Editing a minibinder against a nuclear transport factor 2 family protein

The target, a nuclear transport factor 2 family protein from Pseudomonadota: MSGIKGAPTFCAYRTRKPPMSADSAQACTAVFTAALIRRDIEGALALLTDDVVFFYSNGTAVVGKEAFAALMTASWKVVADYSYSTLDQAWVSETEDAAAAIYSFAWSGRVGEAEVGGGGRGTRVFRKTPGAGWRIAHEHLSTGQWRP

The starting binder, 64 residues long: MKKRLTEEELQELADKLFDEFVEEYAKRKGRDSPEDIEEVYDELYEEGYGDFIVDMLRLFFSVV

Co-folded model of the target and the binder:
Amino acid sequence: MSGIKGAPTFCAYRTRKPPMSADSAQACTAVFTAALIRRDIEGALALLTDDVVFFYSNGTAVVGKEAFAALMTASWKVVADYSYSTLDQAWVSETEDAAAAIYSFAWSGRVGEAEVGGGGRGTRVFRKTPGAGWRIAHEHLSTGQWRP
Amino acid sequence: MKKRLTEEELQELADKLFDEFVEEYAKRKGRDSPEDIEEVYDELYEEGYGDFIVDMLRLFFSVV
């Protein structure tokens, strides 16, 4: 609670349509995660580098924004009531123009009447490009719990 | 949190998800004419996305 302004009249208006940039790796990953929670695919893509690569828990790679977007959008059409969260984030490296974070994730949803879900742990690697801000260049997911 | 599916139910879900993936990918690439969709389907299948989807679903479901 320390440091919280007394009024909830934060920044709602000034960020309704942000440019495709983030001022820090922390802001980048927060905005990207929030976009996934909202199933806002264009908002998520804005926080990825053009050459982004995802390694998934089954050993498969998804290369590029288009494949990622198509996979996520298709998944949201098939899995109802999709929910996603991350926790226990820690920064393992952070420099002026590169960063890496590790975290745990969980998701849930429903296929027909079947409740489904999963989780694991992940690494996000970030790159800052002058003029473009911070973006995710790589995400590597694996099964297993991360407990700091 | 694994739910149980029959092998048939798993395959039906994988087919549905792959079809949706092909449609979305083709749209984003500007290759969504009927002829282009067939080519995109073959390309994504040859790249292993069909097997990827089945493998992902097997991580999320128990199969009976």

The binder's first helix lies along an alanine-rich target helix, from Glu66 to Val78. Binder Leu17, Phe21 and Tyr25 cover this surface, while binder Glu20 and Glu24 form salt bridges with target Lys77, and binder Arg28 with target Glu42. The binder's third helix sets Phe52 among target Tyr56, Asn58, Thr60, Val62 and Leu71, and the tail that follows reaches target Trp107 and Val116. All structures and outcomes here are computed predictions, untested by experiment.

What does Leu57Phe do in the binder's third helix? It gives a better predicted binder, which becomes the current lead. Neither side chain holds a steady contact with the target at this stage, so the contacts do not explain the gain.

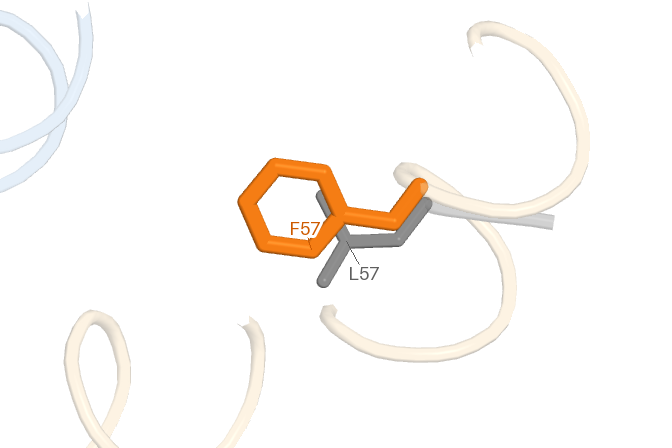
Binder edit Leu57Phe, with the old side chain gray and the new one orange; target residues, blue in close-ups, are too distant to appear here. Here and below, any dashes link polar atoms that lie close in one sampled model; the description keeps to bonds found in a majority of the models.

How do Glu20Trp, Phe21Lys and Tyr25His fare together in the first helix? The modelled interface deteriorates sharply, and the edits are dropped. The binder can no longer be placed reliably, so its new contacts are unknown. Plausibly, it suffers from losing the salt bridge to target Lys77 and from bringing a charge to the nonpolar patch of target Ala67, Ala70 and Leu71.

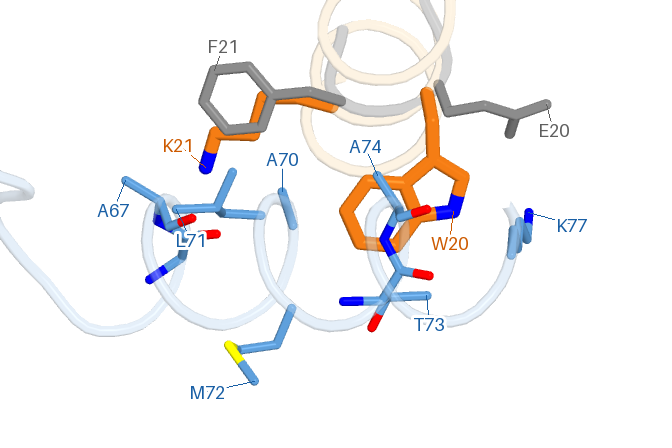
Phe21Lys and Glu20Trp laid onto the earlier pose, near target Ala67, Ala70, Leu71, Ala74 and Lys77.

What comes of Lys2Arg with Asp55Tyr? The prediction is about the same, and the current lead stays. Binder position 2 has no lasting target contact either way. Binder Tyr55 remains against target Asn58 and adds a hydrogen bond to target Ser57, perhaps offset by the loss of binder Phe52's backbone bond to target Asn58.

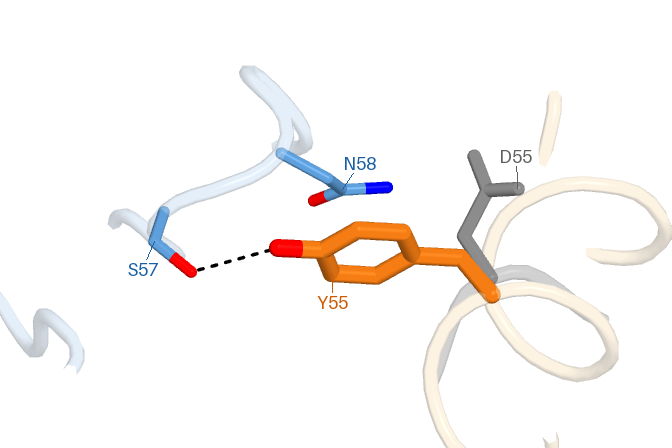
Asp55Tyr beside target Ser57 and Asn58.

What happens with Arg28Trp and Phe52Tyr? This design is a poorer predicted binder and is set aside. Binder Trp28 reaches target Leu45 but gives up the salt bridge to Glu42, while binder Tyr52 loses touch with target Leu71. Either loss could matter, and contacts gained elsewhere do not appear to compensate.

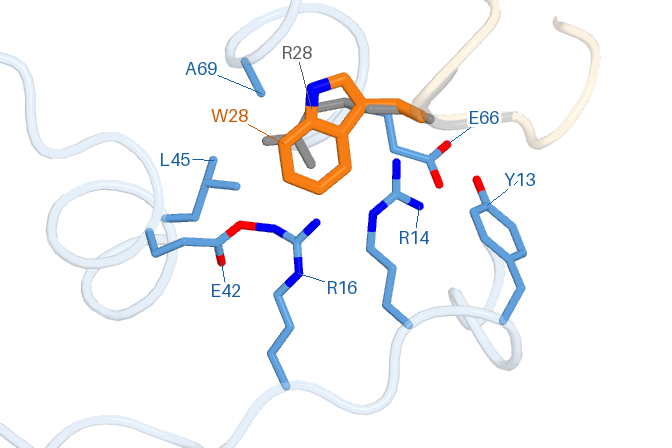
Arg28Trp, with the old binder laid onto the new pose, near target Glu42, Leu45, Glu66 and Ala69.

And Arg28His on its own? The modelled interface deteriorates, so arginine stays. The shorter, mostly neutral histidine keeps target Ala69 but loses Glu66 and the bridge to Glu42. Both replacements at this position suggest that a long, positive side chain suits this acidic corner.

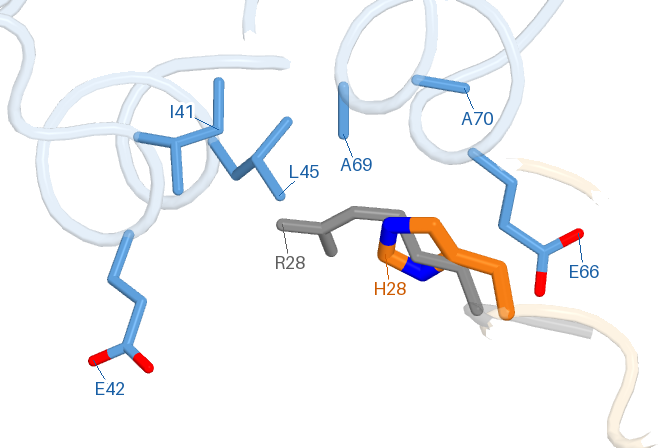
Arg28His near target Glu42, Leu45, Glu66 and Ala69.

What do Lys3His, Leu17Met and Phe61Ile do together? The modelled interface improves, and all three enter the current lead. In the first helix, flexible Met17 keeps leucine's contacts with target Ala74, Ser75 and Val78 and extends to Leu71. At the binder's ends, His3 only grazes the target, Ile61 retains target Val116, and Lys2 gains a salt bridge to target Glu115. No single edit can be credited.

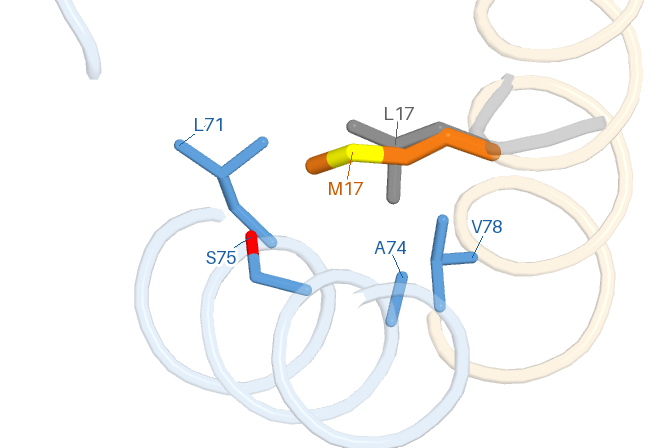
Leu17Met among target Leu71, Ala74, Ser75 and Val78.

What if Phe52Gly and Phe60Asn remove two aromatic rings? The modelled interface holds about level, and neither edit is kept. Binder Gly52 trades broad nonpolar contact for a backbone hydrogen bond to target Asn58, and binder Asn60 stays against target Trp107. Binder Tyr49 now meets target Thr60, Ala61 and Val62, which may make up for the missing ring at 52.

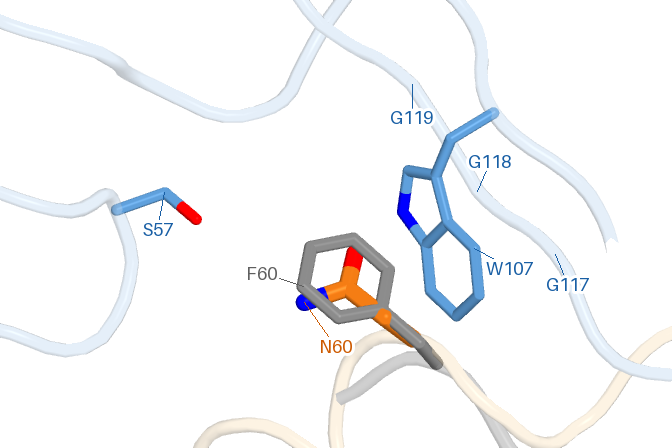
Phe60Asn near target Ser57, Trp107 and Gly118.

How does Phe21Tyr fare? It makes a poorer predicted binder and is discarded. The ring still meets target Ala70 and Leu71 but leaves Ala67, and binder Met17 and Phe52 both lose target Leu71. The added hydroxyl probably fits this nonpolar patch badly and unsettles its neighbours.

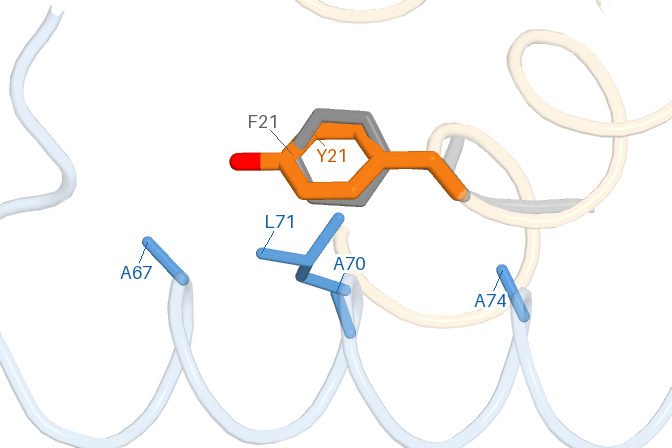
Phe21Tyr facing target Ala67, Ala70, Leu71 and Ala74.

What does Phe52Tyr do alone? The design is a comparable predicted binder, and the current lead stands. Tyrosine exchanges phenylalanine's side-chain contacts for a backbone hydrogen bond to target Thr60. This tolerance hints that Arg28Trp was the costly half of the earlier pair, although the surrounding sequence has since changed.

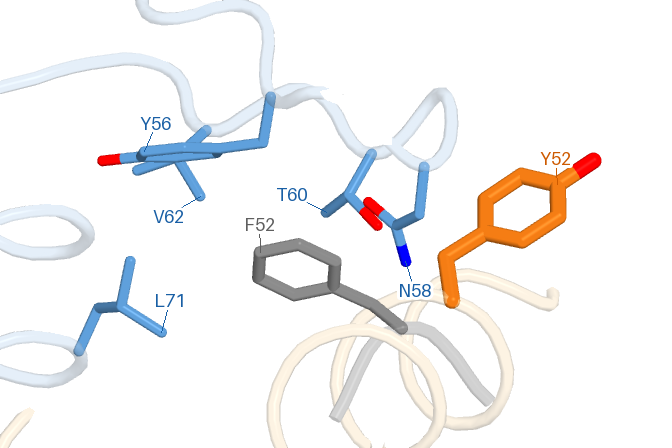
Phe52Tyr near target Tyr56, Asn58, Thr60, Val62 and Leu71.

What follows from Glu20Leu with Phe21Met? The result is a better predicted binder and the new current lead. Binder Leu20 rests against target Ala74 and Lys77 with no salt bridge, presumably using the hydrocarbon part of the lysine. Binder Met21 keeps target Ala70 and Leu71, and binder Tyr49 gains target Val62. Nonpolar cover seems to suit this face of the target helix.

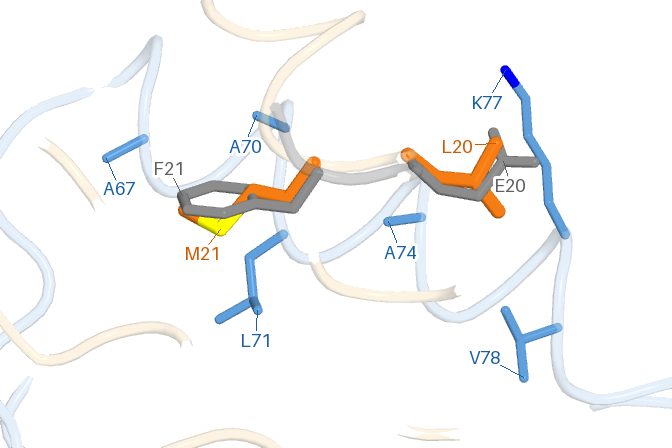
Phe21Met and Glu20Leu along target Ala70, Leu71, Ala74 and Lys77.

What is the effect of Ser62Phe in the binder's tail? The prediction hardly moves, and serine stays. Neither residue engages the target consistently, and new hydrogen bonds elsewhere, to target Asn58 and Gly117, bring no evident benefit.

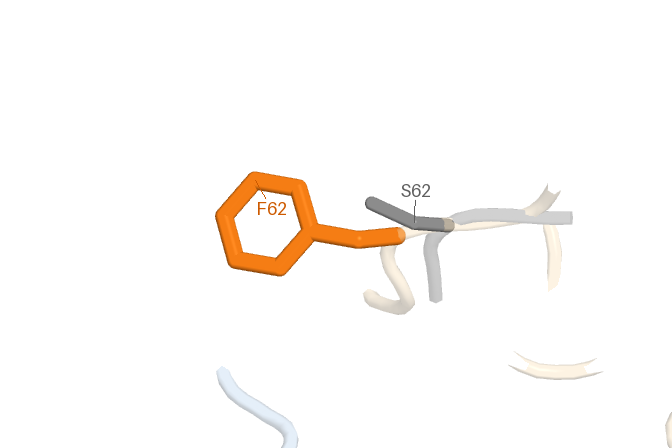
Ser62Phe, with no target residue near enough to draw.

What about Phe60Gly, at the start of that tail? The modelled interface improves greatly, and this design becomes the current lead. The ring had lain against target Trp107, Gly117 and Gly118; glycine instead makes a backbone hydrogen bond to Trp107, and binder Asp55 gains a hydrogen bond to target Asn58. Glycine's small size and backbone freedom may let the tail settle closer. Asparagine here, tried alongside Phe52Gly, brought no such gain.

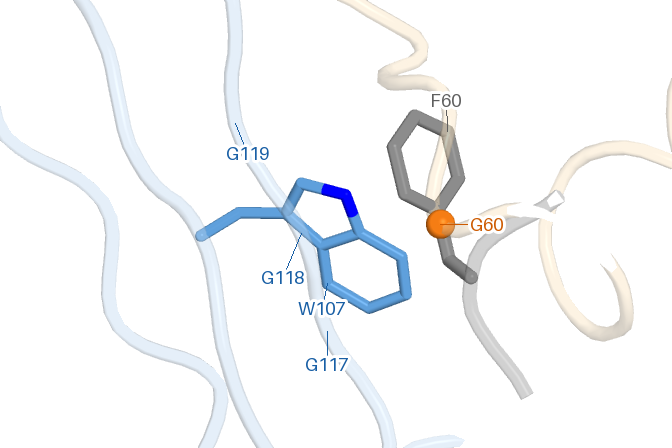
Phe60Gly beside target Trp107, Gly117, Gly118 and Gly119.

How does the third helix take Phe52Pro? The design is a far poorer predicted binder and is rejected. Proline keeps target Thr60 but loses Tyr56 and Leu71, while binder Tyr49 and Val63 lose target Leu71 and Phe68, respectively. Since designs with glycine or tyrosine here held level, the likely cause is proline's constrained backbone and missing amide hydrogen disturbing the helix.

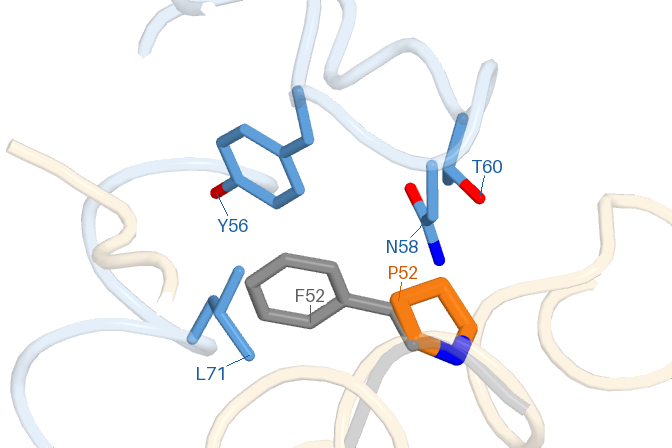
Phe52Pro near target Tyr56, Asn58, Thr60 and Leu71.

What do Leu5Tyr and Val64His do at opposite ends of the binder? The modelled interface deteriorates, and both are dropped. Binder position 5 shifts from target Ala114 to Val116. In the current lead, Val64 occupies a hydrophobic pocket of target Phe32, Leu36, Phe68, Met72 and Tyr84. Histidine loses Phe32 while gaining target Phe54 and a hydrogen bond to Glu139. Burying a polar ring may cost more than that bond returns, though the two edits cannot be separated.

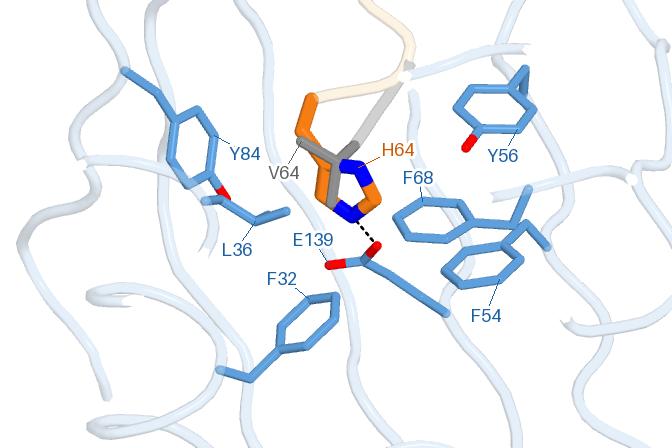
Val64His among target Phe32, Leu36, Phe54, Phe68, Tyr84 and Glu139.

Where do Met21Phe, Asp51Gln and Val63Ile take the design? It is about as good a predicted binder as the current lead, which stays. Each new residue repeats its predecessor's role: binder Phe21 covers target Ala70 and Leu71, binder Gln51 brushes target Asn58, and binder Ile63 keeps the backbone hydrogen bond to target Tyr56 and the contacts with Phe68, Leu71 and Met72.

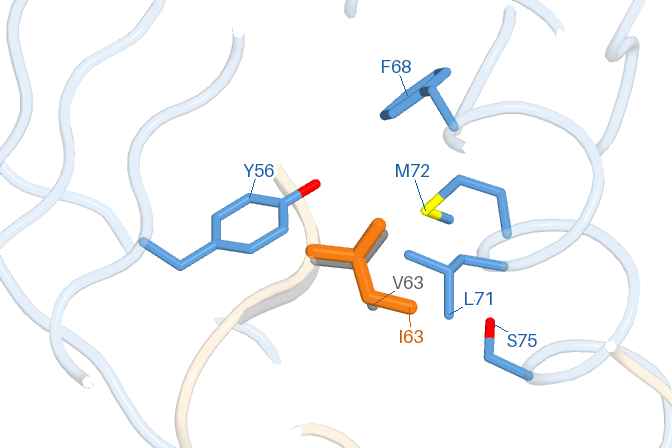
Val63Ile beside target Tyr56, Phe68, Leu71 and Met72.

What happens when Leu20Val, Tyr49Ala and Ile53Thr shrink three side chains? The prediction is essentially unchanged, and none is adopted. Binder Val20 still meets target Ala74 and Lys77. In the third helix, Ala49 lets go of target Val62 and Leu71, and Thr53 only skims Leu71. Binder Met17 regains target Leu71 and binder Glu24 bridges to target Lys77, possibly balancing the losses.

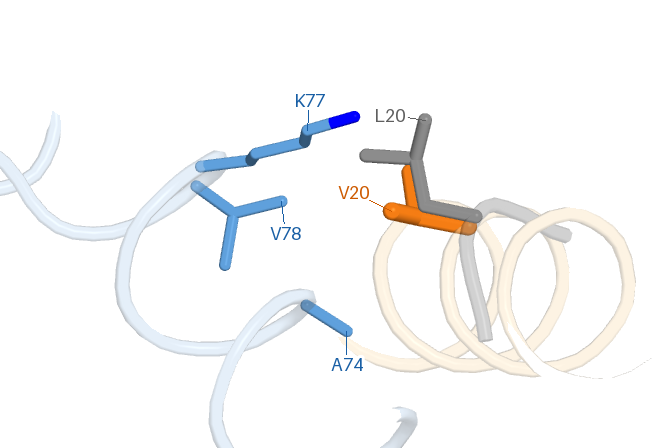
Leu20Val near target Ala74, Lys77 and Val78.

How does Leu13Ile fare in the first helix? The modelled interface is no better or worse, so leucine remains. Both isomers touch target Val78 and Val111, a nonpolar spot that seems indifferent to where the side chain branches.

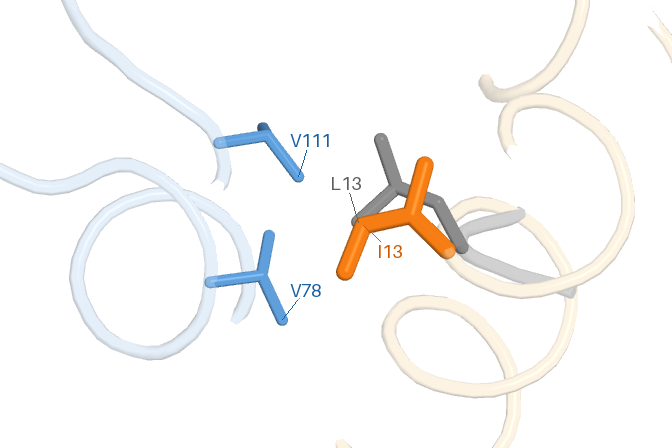
Leu13Ile beside target Val78 and Val111.

What does Met21Phe do by itself? It yields a similar predicted binder, and methionine is retained. Either residue covers target Ala70 and Leu71. This suggests that Glu20Leu drove the earlier paired gain, although that edit was never tried alone.

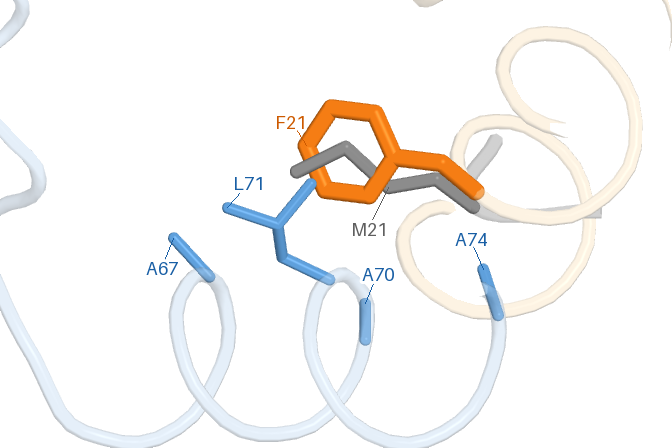
Met21Phe facing target Ala67, Ala70, Leu71 and Ala74.

What does Val64Arg do at the binder's tip? The modelled interface deteriorates, and valine stays. Arginine forms a salt bridge with target Glu139 and a hydrogen bond to Tyr84, but loses target Phe32, Leu36, Phe68 and Met72 and comes near the like charge of target Arg124. The new polar bonds apparently cannot repay the repulsion and lost hydrophobic contact.

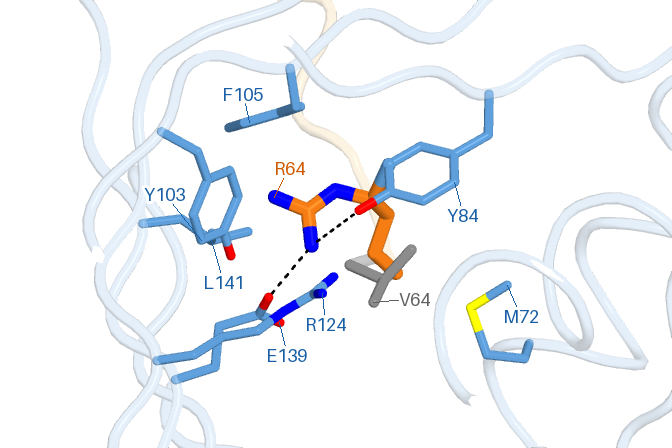
Val64Arg near target Met72, Tyr84, Arg124 and Glu139.

The best design overall carries Lys3His, Leu17Met, Glu20Leu, Phe21Met, Leu57Phe, Phe60Gly and Phe61Ile. It is a far better predicted binder than the start, and its interface is modelled with confidence.

Its sequence: MKHRLTEEELQELADKMFDLMVEEYAKRKGRDSPEDIEEVYDELYEEGYGDFIVDMFRLGISVV

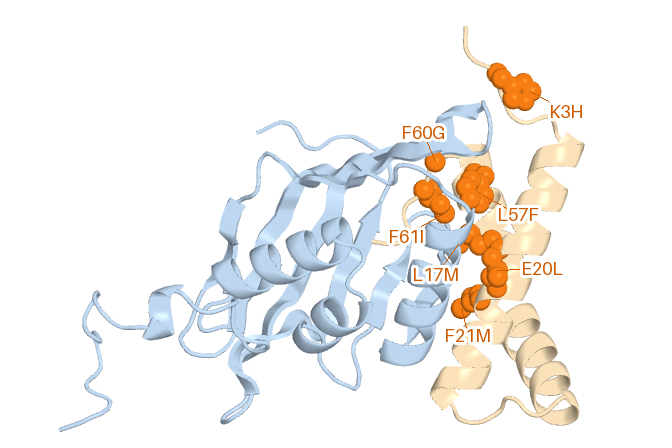
The final complex, with the target pale blue, the binder pale orange and side chains that differ from the start as orange spheres.

What, then, does this target want from a binder? Along the binder's first helix, the predictions favor nonpolar side chains facing the target's Ala70 to Val78 stretch: leucine or isoleucine at 13, methionine at 17 (adopted within a group of edits), leucine or valine at 20, and methionine or phenylalanine at 21. They also favor arginine at 28, within reach of target Glu42.

In the third helix they favor Phe57, which in the final model lies against target Val79 and Val116, while positions 49, 52 and 53 tolerate some change. In the tail they favor glycine at 60 and compact hydrophobic residues at the end. The backbones of binder Gly60 and Ile61 hydrogen-bond to target Trp107, valine or isoleucine at 63 sits by target Tyr56 and Phe68, and binder Val64 fills the hydrophobic pocket.

The predictions disfavor proline at binder position 52, polar or charged groups at 21 and 64, and loss of the positive charge at 28. An added hydrogen bond or salt bridge is not expected to help when it displaces a good nonpolar fit.